Tuning a minibinder against a PIN domain nuclease

An arginine, with a long, positively charged side chain, follows a proline in a loop of our target, a PIN domain nuclease from Verrucomicrobiota. The surface around it includes helices and a short strand. Every structure and binding outcome here comes from computation, not experiment.

The target: MAPLIDTHVWIWWLSRLPRLSPKIISLLDEMPDRPFLSVASLWELSLLVEIGRVQLMPNAAAWLEQAIHPETVRLAQITRAVAVELFTFPKKFRRDPADRIIVATARALDLPLLTYDQGIRKSGLVKIWKPE

The starting binder, 81 residues long: MRLSKEALEKLIREYEKEVEKLERLAEELEEVRERGDEDEEELLKIIAEEEKKAFELAKRIYEENPEYFGKNSLLVYIKDL

The two are predicted to dock like this:
Amino acid sequence: MAPLIDTHVWIWWLSRLPRLSPKIISLLDEMPDRPFLSVASLWELSLLVEIGRVQLMPNAAAWLEQAIHPETVRLAQITRAVAVELFTFPKKFRRDPADRIIVATARALDLPLLTYDQGIRKSGLVKIWKPE
Amino acid sequence: MRLSKEALEKLIREYEKEVEKLERLAEELEEVRERGDEDEEELLKIIAEEEKKAFELAKRIYEENPEYFGKNSLLVYIKDL
């Protein structure tokens, strides 16, 4: 089953960064169904670039054009079901808005999430994707 | 200001060495993750430093000879905070 990927996995995958193992990169490259990506990740990336946490080459527009191409990812919208899921989190789940939307999206679509964020992985709020 | 051919070739060799180092670090990260080793955080700090070096070299190469990277290369630097 194709995962929902979080913002960092998306960036690591497309830029071939070592924080994502070669095995996982190959699995993502070869997926016939392509991974899902929340539109919240696009917003999160724009913010990270604006505040200087992320630099993209050759530039953000060119990077995004390739990174969100339909042959690369399936964009997941913030639907009514996703919004309802945001109200189900325990109060102790303190995450940035993008993280919350991403987890809510995975829950609403019943998708496993590919993430290396230990807080999310330990939360028990979402299925964690594992290669088979 | 443009680099000489020789200076550009040295820059590219330095970049390629850095990429090779990152590839070895990526293999190590995979092993650490398979064991569930808590040393992952320290290794990620090392990787972040090497990624910064690789990105700065790539940026310099791109300014001098963007064709080295080809059309579909996506490069990123993520700052740790």

Each mutant is made from the running best and compared with it. We begin with the starting binder, which the modelling cannot place reliably on the target.

Is the binder predicted to bind better with I47->F + A58->L + L81->F? No, worse. Two helix 2 positions and the final residue gain hydrophobic bulk, but the placement stays uncertain, leaving no contacts to explain the drop.

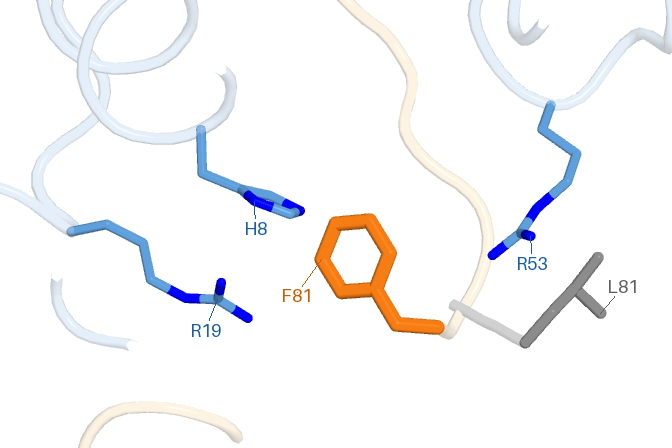
Binder L81->F near target H8, R19 and R53, with the old side chain gray, the new one orange and target residues blue. Each close-up shows one of several predicted models, with close polar atoms joined by dashes; a bond that most other predictions lack is treated as absent in the text.

Does F55->I + K71->R + S73->A make it stickier? No, less sticky in the model. Helix 2 loses an aromatic ring and the following loop loses a hydroxyl, with no dependable contacts before or after.

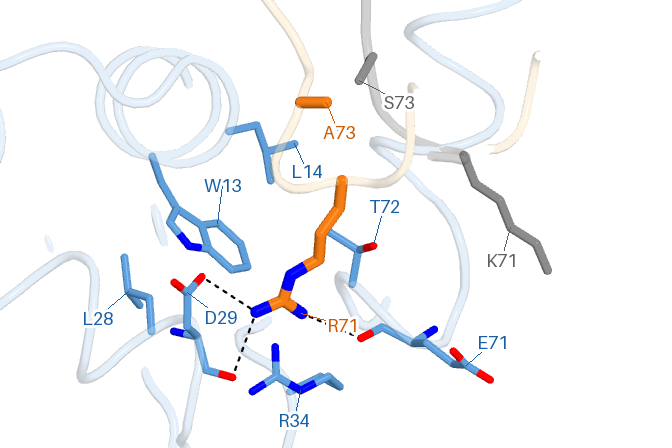
K71->R + S73->A, with the old binder laid onto the new pose, near target W13, L14 and D29.

Would L22->D + L44->R + L74->E tighten or loosen the predicted grip? Loosen it. Leucines in both helices and the loop become charged. That may cost useful nonpolar surface, though the pose is too doubtful to say.

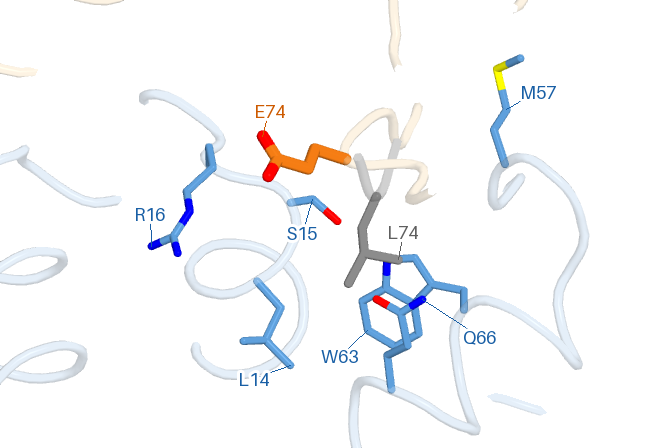
L74->E near target L14, S15, W63 and Q66.

Can you tell whether L29->Y + L44->M + E51->K affects binding? It seems to: predicted binding weakens. Two helical leucines are replaced and a helix 2 charge is reversed, again without a trustworthy interface to inspect.

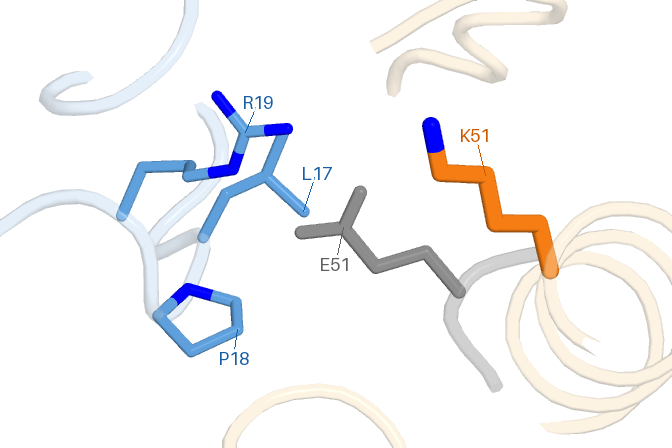
E51->K near target L17, P18 and R19.

Should we expect better binding with R33->N + L74->F + Y77->K? No, worse. Helix 1 loses a charge, the loop gains a ring and the binder's strand trades one for lysine. The docking remains unsettled.

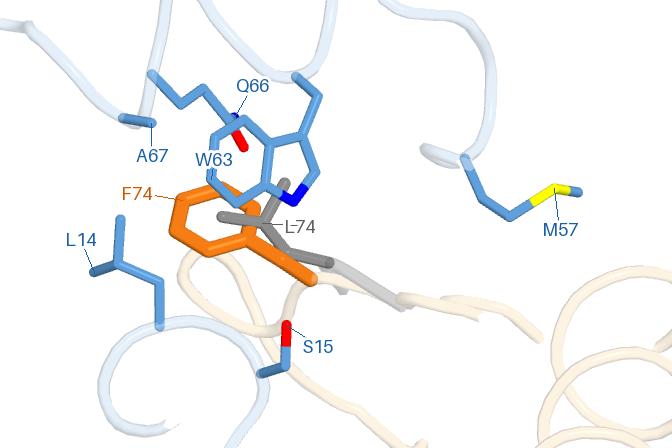
L74->F near target L14, M57, W63 and Q66.

Is the modelled binder stickier with F55->Y + Y62->K + L81->V? No, less sticky. Both helix 2 positions turn more polar and the last side chain shrinks, but no reliable contacts tell us which matters.

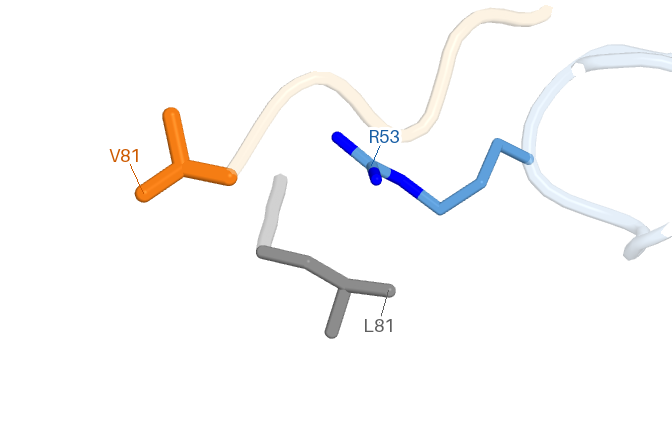
L81->V near target R53.

Would E51->K + F55->H + K71->V firm up or relax the computed grip? Relax it. Helix 2 becomes more positive and the loop loses a charge, while the binder still has no clear seat.

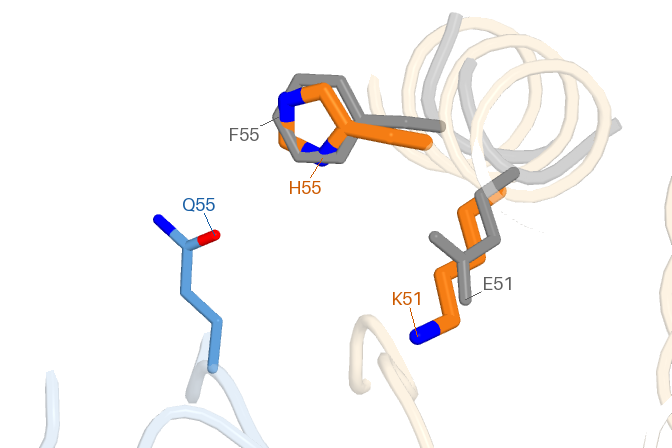
E51->K + F55->H, with the old binder laid onto the new pose, near target Q55.

Does R2->K affect predicted binding? It doesn't appear to. One positive residue replaces another in the opening loop, and placement stays uncertain. The starting binder remains the running best.

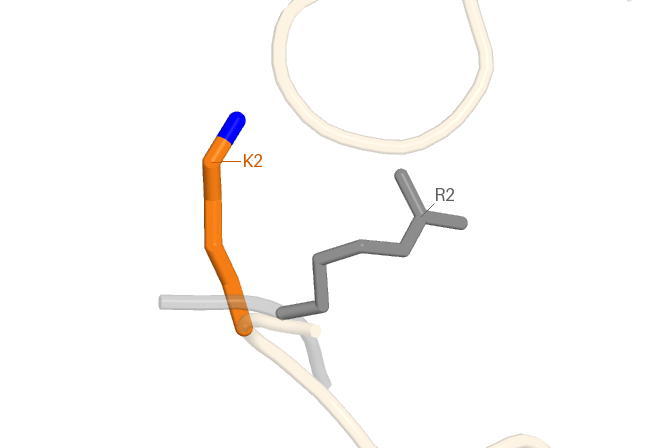
R2->K, with no target residue close enough to draw.

Is binding predicted to improve with L22->Q + F55->W + L75->F? Yes, greatly, and a credible pose appears. Binder Q22, in helix 1, rests against target P18. The broad ring of W55, in helix 2, covers the target's strand at Q55, L56 and M57. F75, in the binder's strand, touches target M57, pairs with it backbone to backbone, and makes a backbone hydrogen bond to target W63. Aromatic rings plausibly suit the flexible, nonpolar methionine, though no single mutation can claim the gain. This mutant becomes the running best.

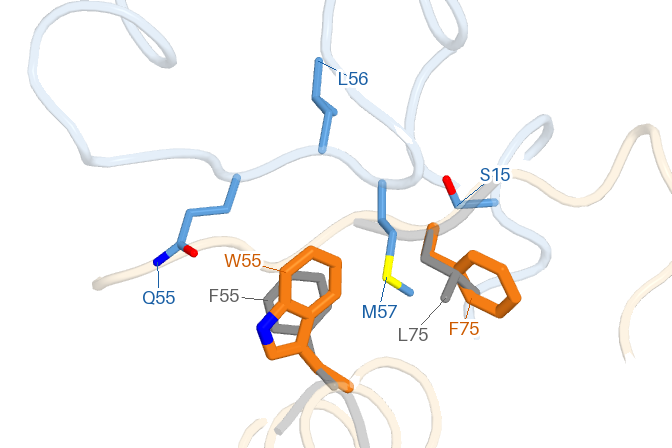
L75->F + F55->W beside target S15, Q55, L56 and M57.

Does Q22->M + R33->N + V76->P make the binder stickier? No, far less sticky by prediction. In the running best, Q22 meets target P18, R33 hydrogen-bonds to target R19's backbone and touches target Y116, and the strand's V76 nestles among target I11, S15, L17 and L56. The mutant has no dependable pose. Proline lacks a backbone NH and may disrupt the strand, but the shorter asparagine or the methionine could also contribute.

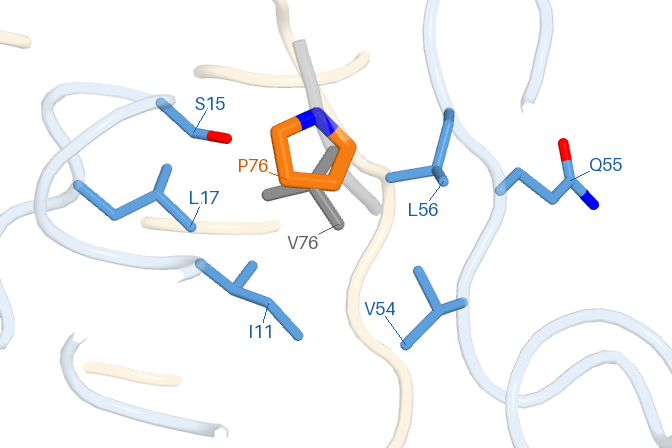
V76->P among target I11, S15, L17 and L56.

Would A48->W + L74->W + K79->A tighten or loosen the modelled grip? Loosen it sharply. Beforehand, A48 in helix 2 grazes target R19, loop residue L74 lies against target L14, W63 and Q66, and K79 pairs its backbone with target R53. Afterward the placement is unreliable, perhaps because the tryptophans need more room than they have.

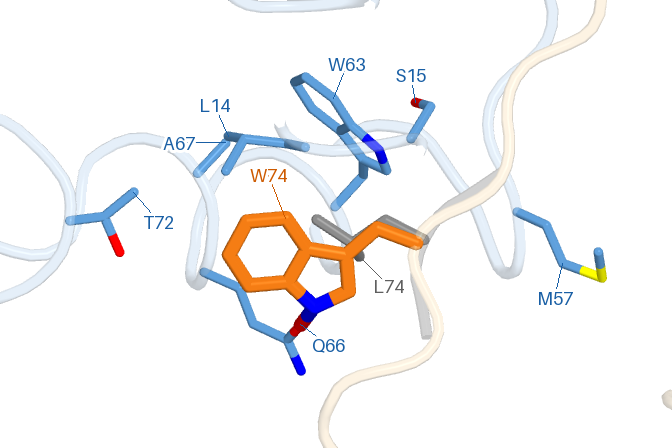
L74->W near target L14, W63 and Q66.

Can you tell whether V76->I matters? It seems to: computed binding weakens. Isoleucine keeps valine's neighbours, target I11, S15, L17 and L56, and also reaches target V54. An added contact need not help, and here the extra carbon probably crowds the strand.

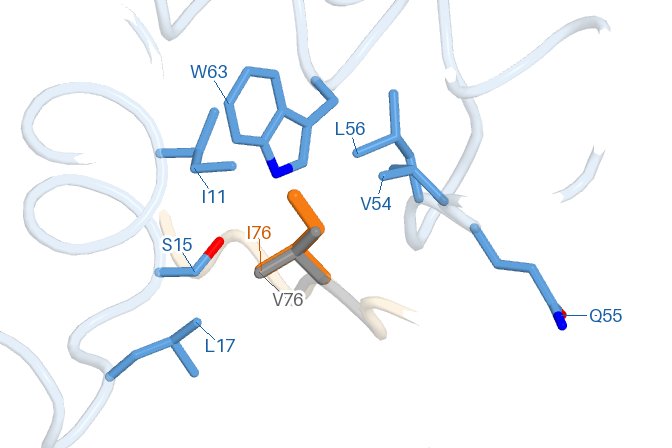
V76->I among target I11, S15, L17, V54 and L56.

Does the binder bind better with E51->Y + N72->Y + I78->Q? No, it is predicted to bind far worse, and its pose becomes doubtful. The mutations remove binder E51's salt bridge with target R19, replace N72 beside target Q66, and put a polar amide where I78 meets target V54. Losing either the charge pair or the hydrophobic match could be costly.

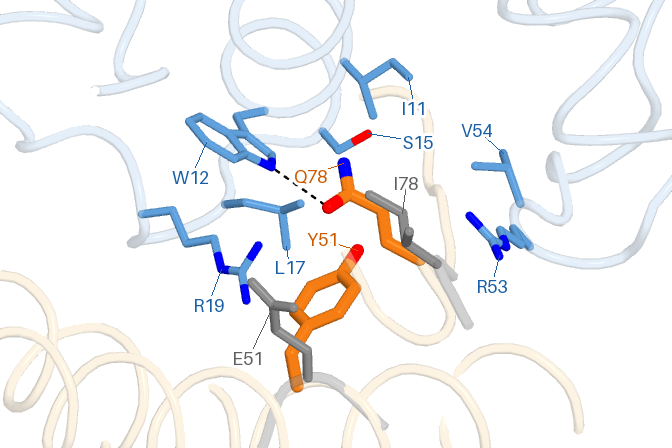
I78->Q + E51->Y near target I11, L17, R19 and V54.

Does V76->A make the binder stickier? Yes, stickier in the model. Alanine gives up valine's side-chain contacts, and its backbone hydrogen-bonds to target S15, a bond that binder L74 now loses. Binder E51 also leaves target L17. Alongside the isoleucine result, this suggests that a small side chain lets the strand settle more comfortably. This mutant is now the running best.

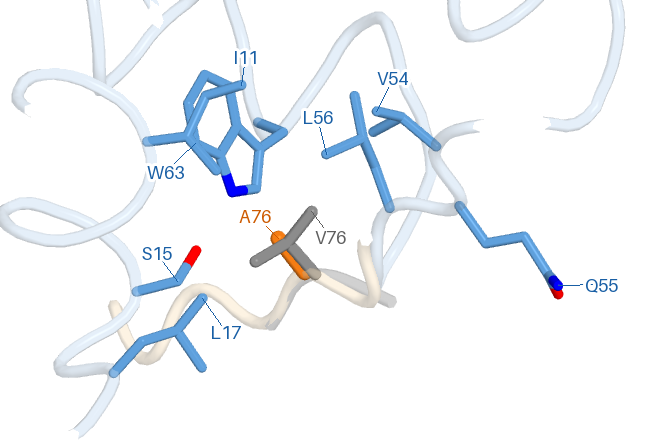
V76->A among target I11, S15, L17 and L56.

Would K79->N tighten or loosen the predicted grip? Neither, likely. Asparagine, just past the strand, keeps the backbone bond with target R53 and also leans against that residue. The backbone probably does the work, so lysine stays.

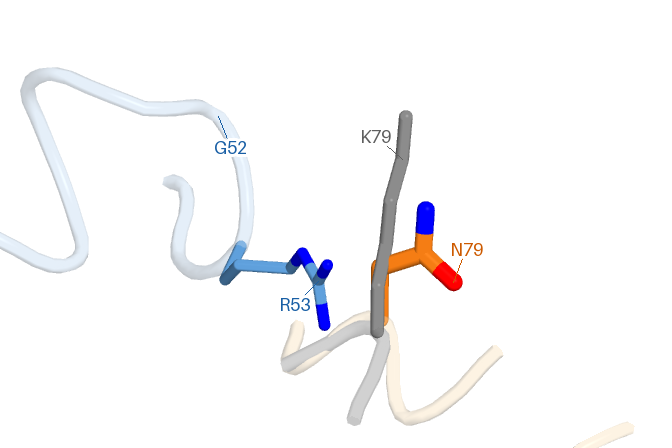
K79->N beside target G52 and R53.

Does E27->K + I47->Y + L74->I affect binding? It seems to: predicted binding weakens greatly. Binder K27, in helix 1, loses glutamate's contact with target P22, and I74 loses leucine's with target L14. Y47 keeps target P18 and reaches target R19, bonding to its backbone, but binder L29 and E51 lose their close fit against that loop. The tyrosine may be displacing them, and new hydrogen bonds to target Q55 and Q66 do not compensate.

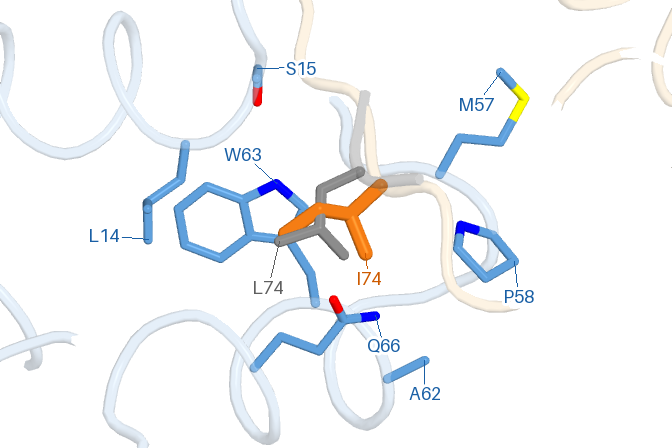
L74->I near target L14, W63 and Q66.

Is better binding expected with V19->K + E49->K + L74->I? Yes, better. Binder V19, in helix 1, has no lasting contact, whereas the longer lysine hydrogen-bonds to target R16's backbone. Position 49, in helix 2, stays off the interface. This time I74 keeps target L14, W63 and Q66, so isoleucine alone is unlikely to explain the previous drop. Binder L44 and I47 also reach target R19, and N72's backbone bonds to target Q66. All three mutations enter the running best, their individual shares unknown.

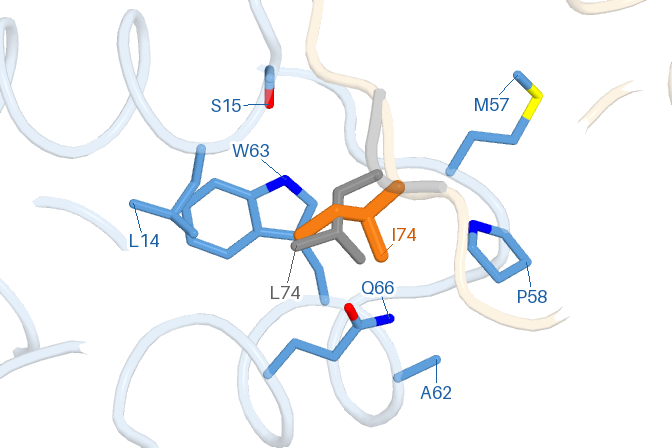
L74->I beside target L14, M57, W63 and Q66.

Does K19->R + I47->E + A76->G make the modelled binder stickier? No, far less sticky. The binder's new arginine keeps the bond to target R16, G76 keeps the bond to target S15, and E47 adds a salt bridge with target R19. Yet despite a few gains elsewhere, binder E27, L29 and E51 lose contact with target P22, R19 and P18 respectively, much as in the I47->Y mutant. A polar residue at 47 may disturb this patch, or glycine may leave the strand too flexible.

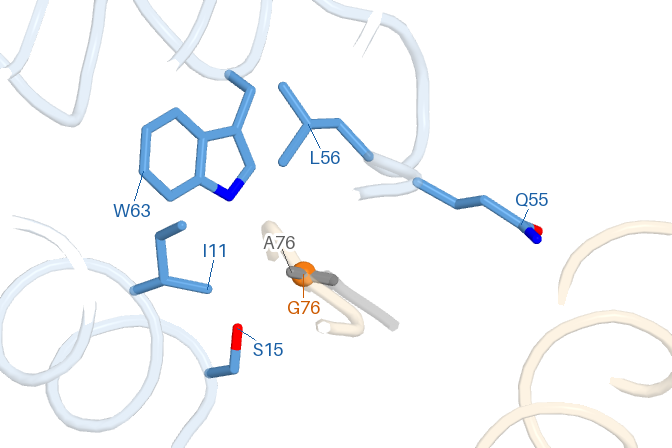
A76->G near target I11, S15 and L56.

Would E23->D tighten or loosen the computed grip? Neither, likely. The shorter acid in helix 1 no longer holds contact with target P22, which suggests that this touch is dispensable. Glutamate stays.

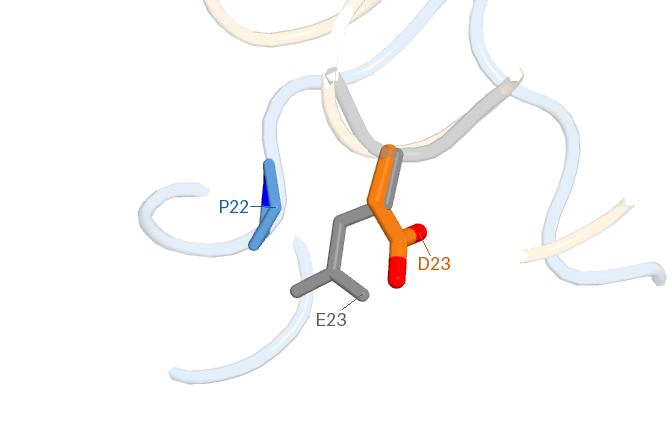
E23->D beside target P22.

The overall best design carries V19->K + L22->Q + E49->K + F55->W + L74->I + L75->F + V76->A. It has a confident modelled interface and is predicted to bind far better than the start.

Its sequence: MRLSKEALEKLIREYEKEKEKQERLAEELEEVRERGDEDEEELLKIIAKEEKKAWELAKRIYEENPEYFGKNSIFAYIKDL

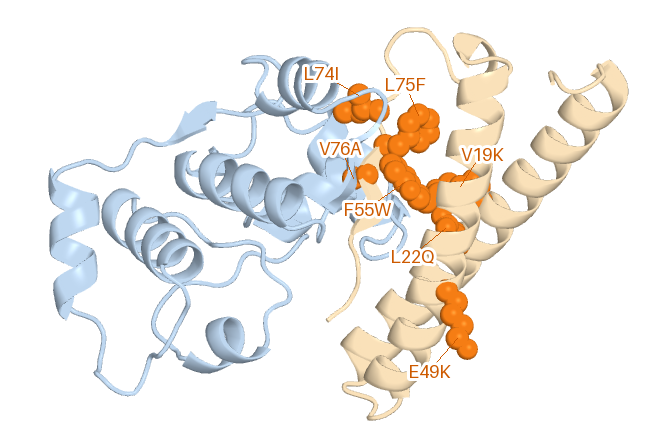
The final complex, target pale blue and binder pale orange, with side chains that differ from the start as orange spheres.

What does this target want, then? The predictions favor a binder strand that pairs with the target's, through backbone bonds from binder positions 75, 77 and 79 to target M57, Q55 and R53. Around that pairing they favor aromatic rings at binder 55 and 75 against target M57, leucine or isoleucine at 74 against target L14 and W63, and a hydrophobic residue at 78 against target I11 and V54. The clearest single preference is at binder 76, where alanine beats valine and valine beats isoleucine.

At the target's arginine loop, the favored design surrounds R19 with nonpolar binder L29, L44 and I47, offers it salt bridges from E51 and D80, and bonds to its backbone through R33. Binder Q22 rests on target P18, and binder K19 reaches target R16's backbone. Binder positions 23 and 79 tolerate the swaps tried.

The predictions argue against bulk at binder 76. More tentatively, since these mutations came in groups, they disfavor proline or glycine there, large rings at 48 or 74, polar replacements at 47 or 78, and giving up the acid at 51.